# A nanobody against archaeal ribosomal protein L30e

The nanobody covers one face of a helix, and the loop that follows it, on the archaeal 50S ribosomal protein L30e. All structures and binding changes here are computational predictions, not observations.

Target: MSESKSKMTLLNQNLRVLVKTGKIVMGEKNVLRNLRTGQVKLLILAGNMPAAKKAEVLHQVSLQNRKVEVFSYPGSSIDLGNQAGRPHMVSAIAVEQAGDSKILDVVKEFS

Starting nanobody: QVQLQESGGGLVQAGGSLRLSCAASGRTSGIVTMGWFRQAPGKEREFVAAILLSIGIPNYADSVKGRFTISRDNAKNTVYLQMNSLKPEDTAVYYCAAYALLSSSSAYRYWGQGTQVTVSS

Structure prediction before any mutation:
Amino acid sequence: MSESKSKMTLLNQNLRVLVKTGKIVMGEKNVLRNLRTGQVKLLILAGNMPAAKKAEVLHQVSLQNRKVEVFSYPGSSIDLGNQAGRPHMVSAIAVEQAGDSKILDVVKEFS
Amino acid sequence: QVQLQESGGGLVQAGGSLRLSCAASGRTSGIVTMGWFRQAPGKEREFVAAILLSIGIPNYADSVKGRFTISRDNAKNTVYLQMNSLKPEDTAVYYCAAYALLSSSSAYRYWGQGTQVTVSS
Repeated sequence: MSESKSKMTLLNQNLRVLVKTGKIVMGEKNVLRNLRTGQVKLLILAGNMPAAKKAEVLHQVSLQNRKVEVFSYPGSSIDLGNQAGRPHMVSAIAVEQAGDSKILDVVKEFS
Repeated sequence: QVQLQESGGGLVQAGGSLRLSCAASGRTSGIVTMGWFRQAPGKEREFVAAILLSIGIPNYADSVKGRFTISRDNAKNTVYLQMNSLKPEDTAVYYCAAYALLSSSSAYRYWGQGTQVTVSS
């Protein structure tokens, strides 16, 4: 089993725990609206997000006084939606609280 | 890496104007946004203005809207902050900031060393 498959399995397991037990916001518009609340710690973006849209999202993150970690999920918005237990695409997830997940640590180690 | 060099700070009377400059060097092609934060003594660093370099869209803190204008010169990798109608409460160290993608799609904010702006009454 390759290390990248193991990392992906761990990432997805923690995403599912995050959705079940954490405090999160899903969807690009909802995420952008929530960034200014001061509670977002991690922003997860779908890997297939178009470059122009990603730049706009990163620009909005840059306006915040506090550090917001940004992670590019290595799957599509369809894949991210599936892991979040949704019947639709999810292009972005904002994490306010990790709950029982180790998502904050897992994304830092993923590289 | 990205290096930022600020200039243009100083002492000015209330109602006056200053223009700050920030030149970026190093790995500048990954920079998405450049802008300014400020920190007064005993206060937290706060956002002032930023500009999305690709298309030139600016954003401002409410406290400076209408008085400050941010602009860019992409050929020089430089942003400018025109500060008009200055007030004593604008007194702070102004820090240039650049928000850039690192090689593995992680984003990072780089800071300049800061330039003092002092507005006397």

Numbering runs sequentially along each chain. The binder's CDR1 and CDR2 meet around target His59, CDR3 lies against target Leu58 and Ser62, and the framework reaches target Leu63 and Asn65. Each candidate is built on and compared with the template, the best design so far.

## Thr33Tyr and Arg109Ile

Thr33 in CDR1 hydrogen-bonds to target His59, and Arg109 in CDR3 to the backbone of target Ser62 and Gln64. The candidate ranks far lower and is dropped. With no reliable pose, lost hydrogen bonds are only a possible cause.

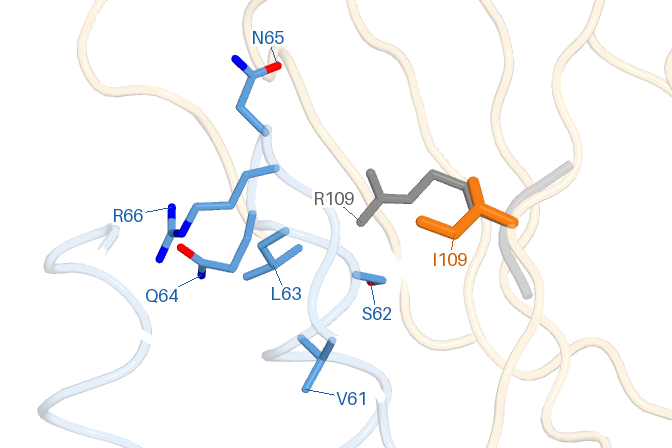
Arg109Ile overlaid on the template's pose near target Ser62 and Gln64, with old side chains gray, new ones orange and target residues blue. Throughout, dashed lines are the polar contacts of just the one model drawn; some don't hold up in repeat predictions, and the text doesn't count them.

## Thr33Leu and Tyr99Phe

Thr33 touches target His59 and Ser62, while CDR3's Tyr99 rests on target Leu58, Val61 and Ser62. The calculation strongly disfavors the pair, so the template stays. The binder cannot be placed confidently; both changes remove a hydroxyl, and either could be responsible.

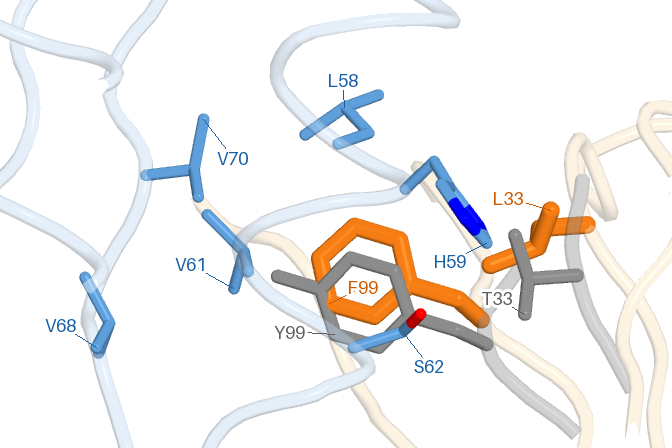
Tyr99Phe and Thr33Leu near target Leu58, His59 and Ser62.

## Ile57Lys, Ser105Tyr and Arg109Tyr

Ile57 in CDR2 grazes target His59, Ser105 in CDR3 grazes target Ser72, and Arg109 bonds to the target backbone. Together the changes are predicted to improve binding, and all enter the template. Tyr105 reaches target Phe71, Phe110 and Ser111, and covering this aromatic patch plausibly helps. Lys57 makes little contact, while Tyr109 keeps the bond to target Ser62.

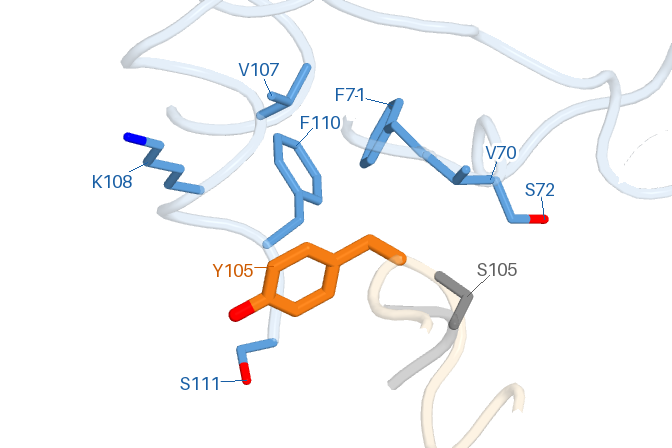
Ser105Tyr by target Phe71, Phe110 and Ser111, with the old binder overlaid on the new pose.

## Val32Gln, Thr33Leu and Tyr99Ile

Val32 in CDR1 contacts target Ala55 and Leu58, with Thr33 and Tyr99 on the same helix. This is a much poorer predicted binder and is discarded. No dependable pose emerges, though suspicion falls on Thr33, since each candidate replacing it has fared badly.

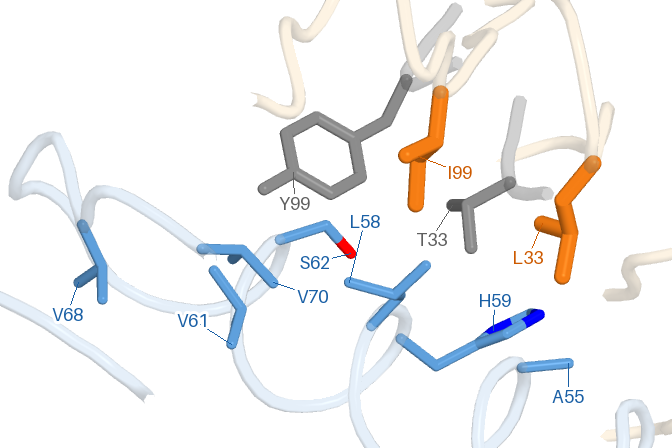
Tyr99Ile and Thr33Leu near target Leu58, His59 and Ser62.

## Ser54Asn and Ser104Gly

Ser54 in CDR2 brushes target Ala55, and Ser104 in CDR3 shares a backbone hydrogen bond with target Ser72. Predicted binding is essentially unchanged, and the template stands. Asn54 stays peripheral and the Ser72 bond passes to binder Tyr105, suggesting that neither serine side chain is essential.

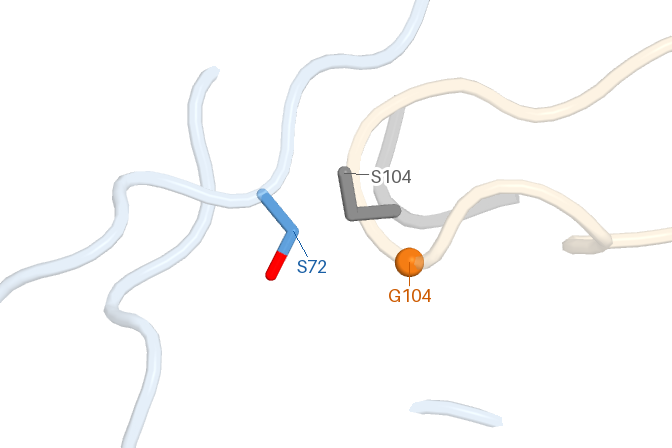
Ser104Gly beside target Ser72.

## Tyr109Thr

Tyr109 lies against target Ser62 and bonds to its backbone. The candidate ranks higher and becomes the template. Thr109 has no lasting target contact, so it does not directly explain the gain. The binder may settle better: framework Phe47 gains a backbone bond to target Asn65, and Tyr105 takes over Ser104's bond to target Ser72.

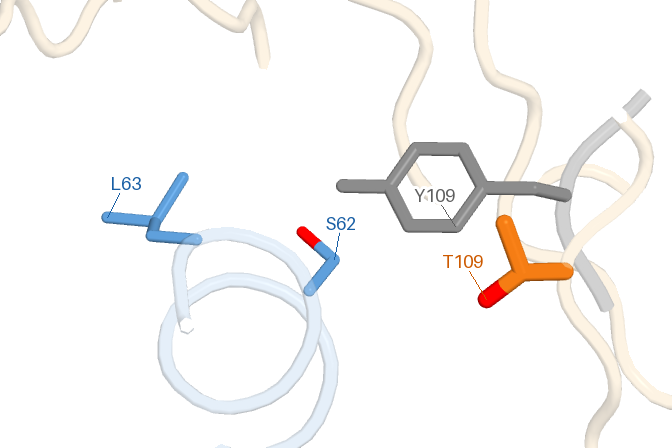
Tyr109Thr near target Ser62 and Leu63.

## Lys57Glu, Tyr99Pro and Tyr105Ala

Lys57 skims target His59 and Gln60, Tyr99 sits on the helix, and Tyr105 covers target Phe71, Pro74 and Phe110. The changes are predicted to diminish binding sharply and are rejected. The pose is uncertain, but removing the rings, restricting the backbone with proline or reversing the charge could each hurt.

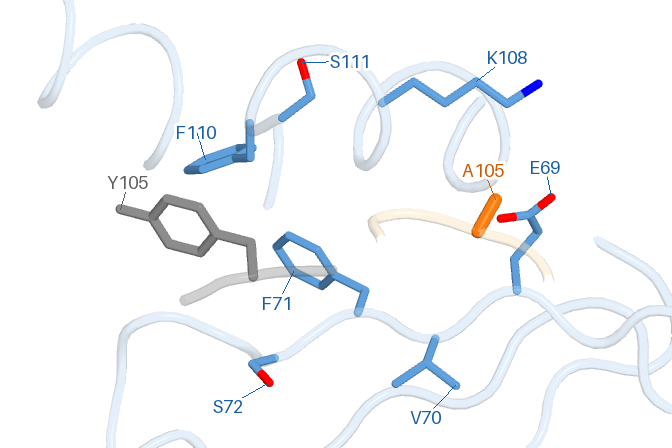
Tyr105Ala overlaid on the template's pose near target Phe71 and Phe110.

## Ile55Thr, Leu101Gln and Tyr105Ser

Ile55 in CDR2 has no stable contact, Leu101 in CDR3 touches target Leu58, and Tyr105 covers the aromatic patch. The calculation disfavors this set, leaving the template as it is. Ser105 keeps only target Phe71, and Gln101 puts a polar group against target Leu58, so weaker nonpolar packing is a likely cause.

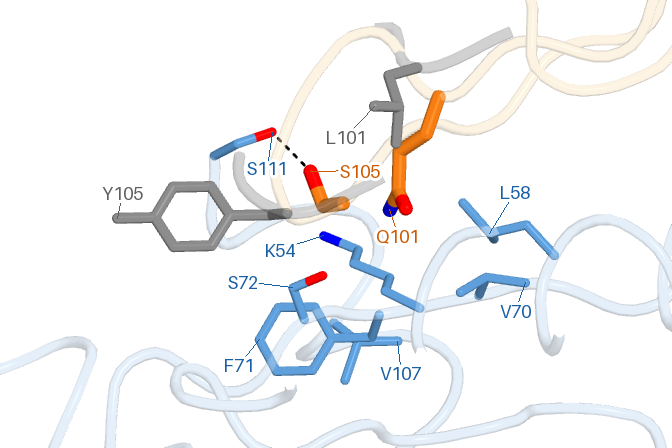
Tyr105Ser and Leu101Gln near target Phe71 and Leu58.

## Pro58Thr and Ala107Trp

Pro58 in CDR2 makes no persistent contact, and Ala107 in CDR3 only just reaches target Val70. The pair is predicted to boost binding and is carried forward. Trp107 spans target Lys54, Leu58, Val70 and Ser72, bridging the helix and a neighboring strand. Its broad ring probably supplies the gain, since Thr58 stays clear of the target.

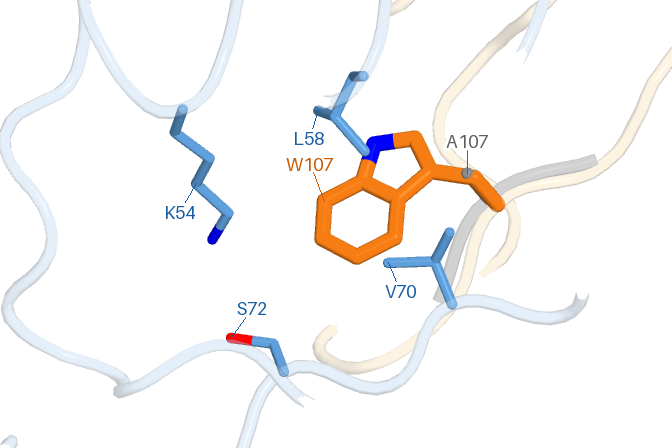
Ala107Trp among target Lys54, Leu58, Val70 and Ser72.

## Asn59Phe and Tyr105Ser

Asn59 in CDR2 hydrogen-bonds to target His59 and touches target Leu63, while Tyr105 holds the aromatic patch. The result is a far poorer predicted binder and is set aside. No trustworthy pose is found. Phenylalanine cannot make asparagine's hydrogen bond, which may compound the loss of the tyrosine ring.

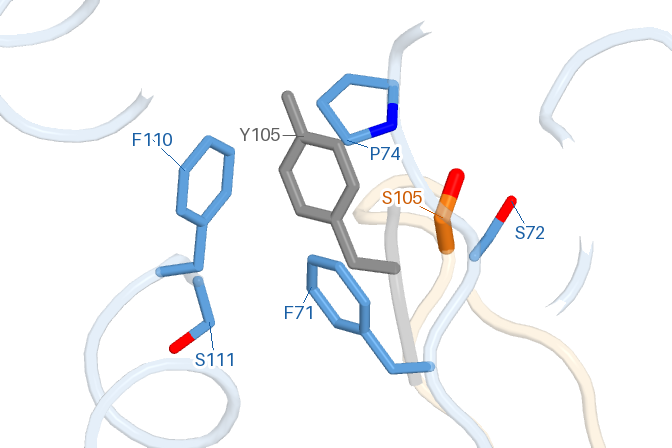
Tyr105Ser overlaid on the template's pose near target Phe71, Pro74 and Phe110.

## Tyr99Ile and Tyr108Gly

Tyr99 now contacts target Leu58 and Ser62, and Tyr108 in CDR3 has no steady partner. The calculation favors the candidate, making it the template. Ile99 keeps both contacts and Gly108 grazes target Val68. Binder Val32, Phe37 and Lys57 gain packing, although Thr33 loses its bond to target His59. Shedding bulk may let the binder sit closer, and Ile99 is evidently tolerated here.

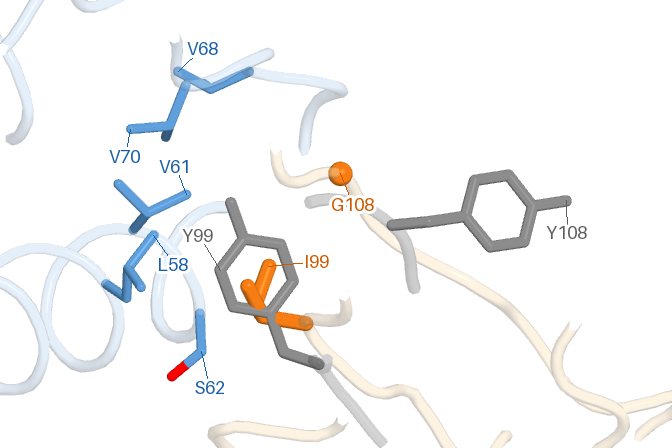
Tyr99Ile and Tyr108Gly near target Leu58, Ser62 and Val68.

## Ile99Tyr and Tyr105Ser

Ile99 rests on target Leu58 and Ser62, and Tyr105 on target Phe71, Pro74, Phe110 and Ser111. These changes are predicted to impair binding and are not kept. Tyr99 adds target Val61, but Ser105 retains only Phe71, and the backbone bonds to target Val70 and Ser72 disappear. Again, the missing ring at 105 is a plausible cause.

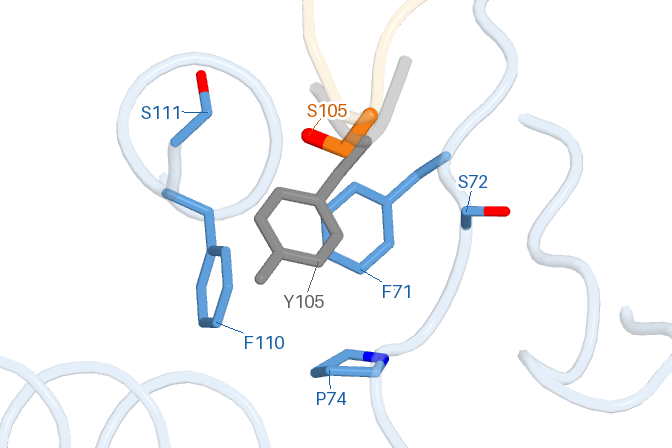
Tyr105Ser near target Phe71, Pro74, Phe110 and Ser111.

## Ser106Pro and Trp107Leu

Ser106 in CDR3 lightly touches the target strand, while Trp107 bridges helix and strand and pairs its backbone with target Val70. The candidate ranks much lower and is abandoned. Leu107 reaches only target Leu58 and Val70, and the backbone bonds to the strand vanish. Leucine may be too small, and proline may distort the loop.

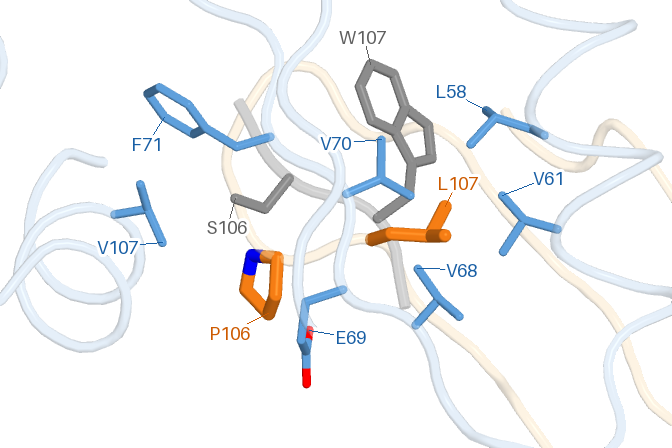
Trp107Leu and Ser106Pro near target Leu58, Glu69 and Val70.

## Leu52Lys and Ser103Asn

Leu52 in CDR2 leans on target Ala55 and His59, whereas Ser103 in CDR3 has no regular contact. The pair is predicted to impair binding severely, so the template remains. There is no reliable pose, but burying lysine's charge at a nonpolar contact could be costly.

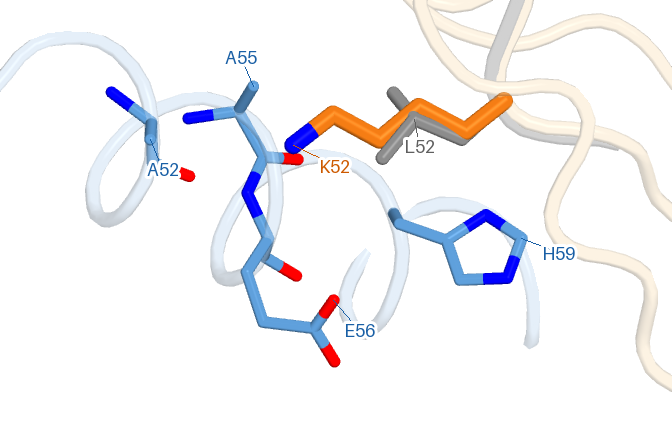
Leu52Lys overlaid on the template's pose near target Ala55 and His59.

## Ala50Arg, Ile99Val and Ser104Tyr

Ala50 in CDR2 grazes target His59, Ser62 and Leu63, Ile99 lies on the helix, and Ser104 is free of the target. The calculation heavily disfavors the set, and it is dropped. Val99 keeps its helix contacts and Tyr104 finds no partner. Arg50 bonds to target His59, but binder Thr33 and Leu52 lose their packing there, suggesting that arginine crowds them out.

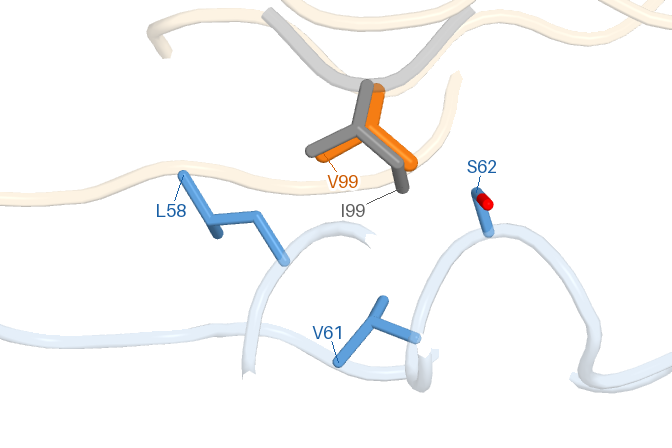
Ile99Val near target Leu58, Val61 and Ser62.

## Leu102Val and Thr109Arg

Leu102 in CDR3 touches target Glu69, and Thr109 has no lasting contact. The candidate is a better predicted binder, and both changes are kept. Val102 loses its contact, while the restored Arg109 packs against target Ser62 and bonds to the backbone of target Val61 and Gln64. Arginine suits the exposed carbonyls at a helix end and is the likelier contributor.

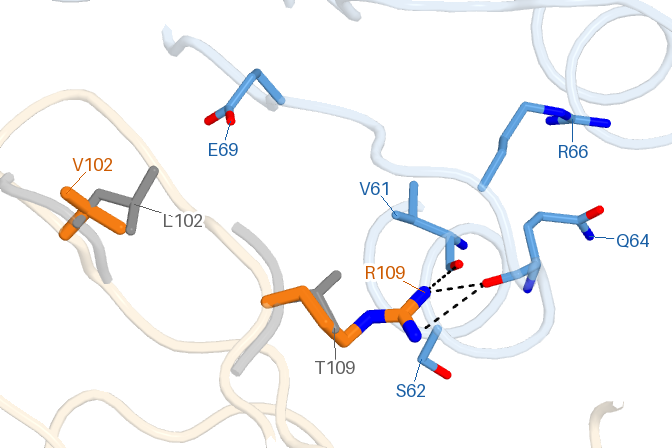
Thr109Arg and Leu102Val near target Val61, Gln64 and Glu69.

## The resulting design

This last candidate is the best overall, ranking far above the start with a confidently modelled interface. It carries Ile57Lys, Pro58Thr, Tyr99Ile, Leu102Val, Ser105Tyr, Ala107Trp and Tyr108Gly.

Final nanobody: QVQLQESGGGLVQAGGSLRLSCAASGRTSGIVTMGWFRQAPGKEREFVAAILLSIGKTNYADSVKGRFTISRDNAKNTVYLQMNSLKPEDTAVYYCAAIALVSSYSWGRYWGQGTQVTVSS

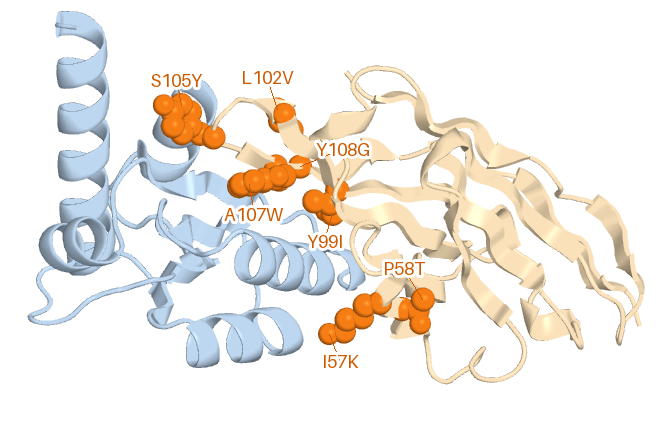
The final complex, with the target pale blue, the binder pale orange and changed side chains as orange spheres.

## What the target wants

The predictions favor large aromatics in CDR3: Tyr105 over target Phe71 and Phe110, and Trp107 between target Leu58 and Val70, both with backbone bonds to the strand. Along the helix they favor nonpolar Val32, Leu52 and Ile99, with small, polar Thr33 and Asn59 beside target His59. Lys57 forms a salt bridge with target Glu56, Arg109 binds the helix end, and framework Phe37, Arg45 and Phe47 hold target Leu63 through Asn65.

Disfavored candidates shrink binder positions 105 or 107, add bulk at 33, 50 or 59, put charge at 52, or place proline at 99 or 106. These changes all come in combinations, so their individual costs remain inferences.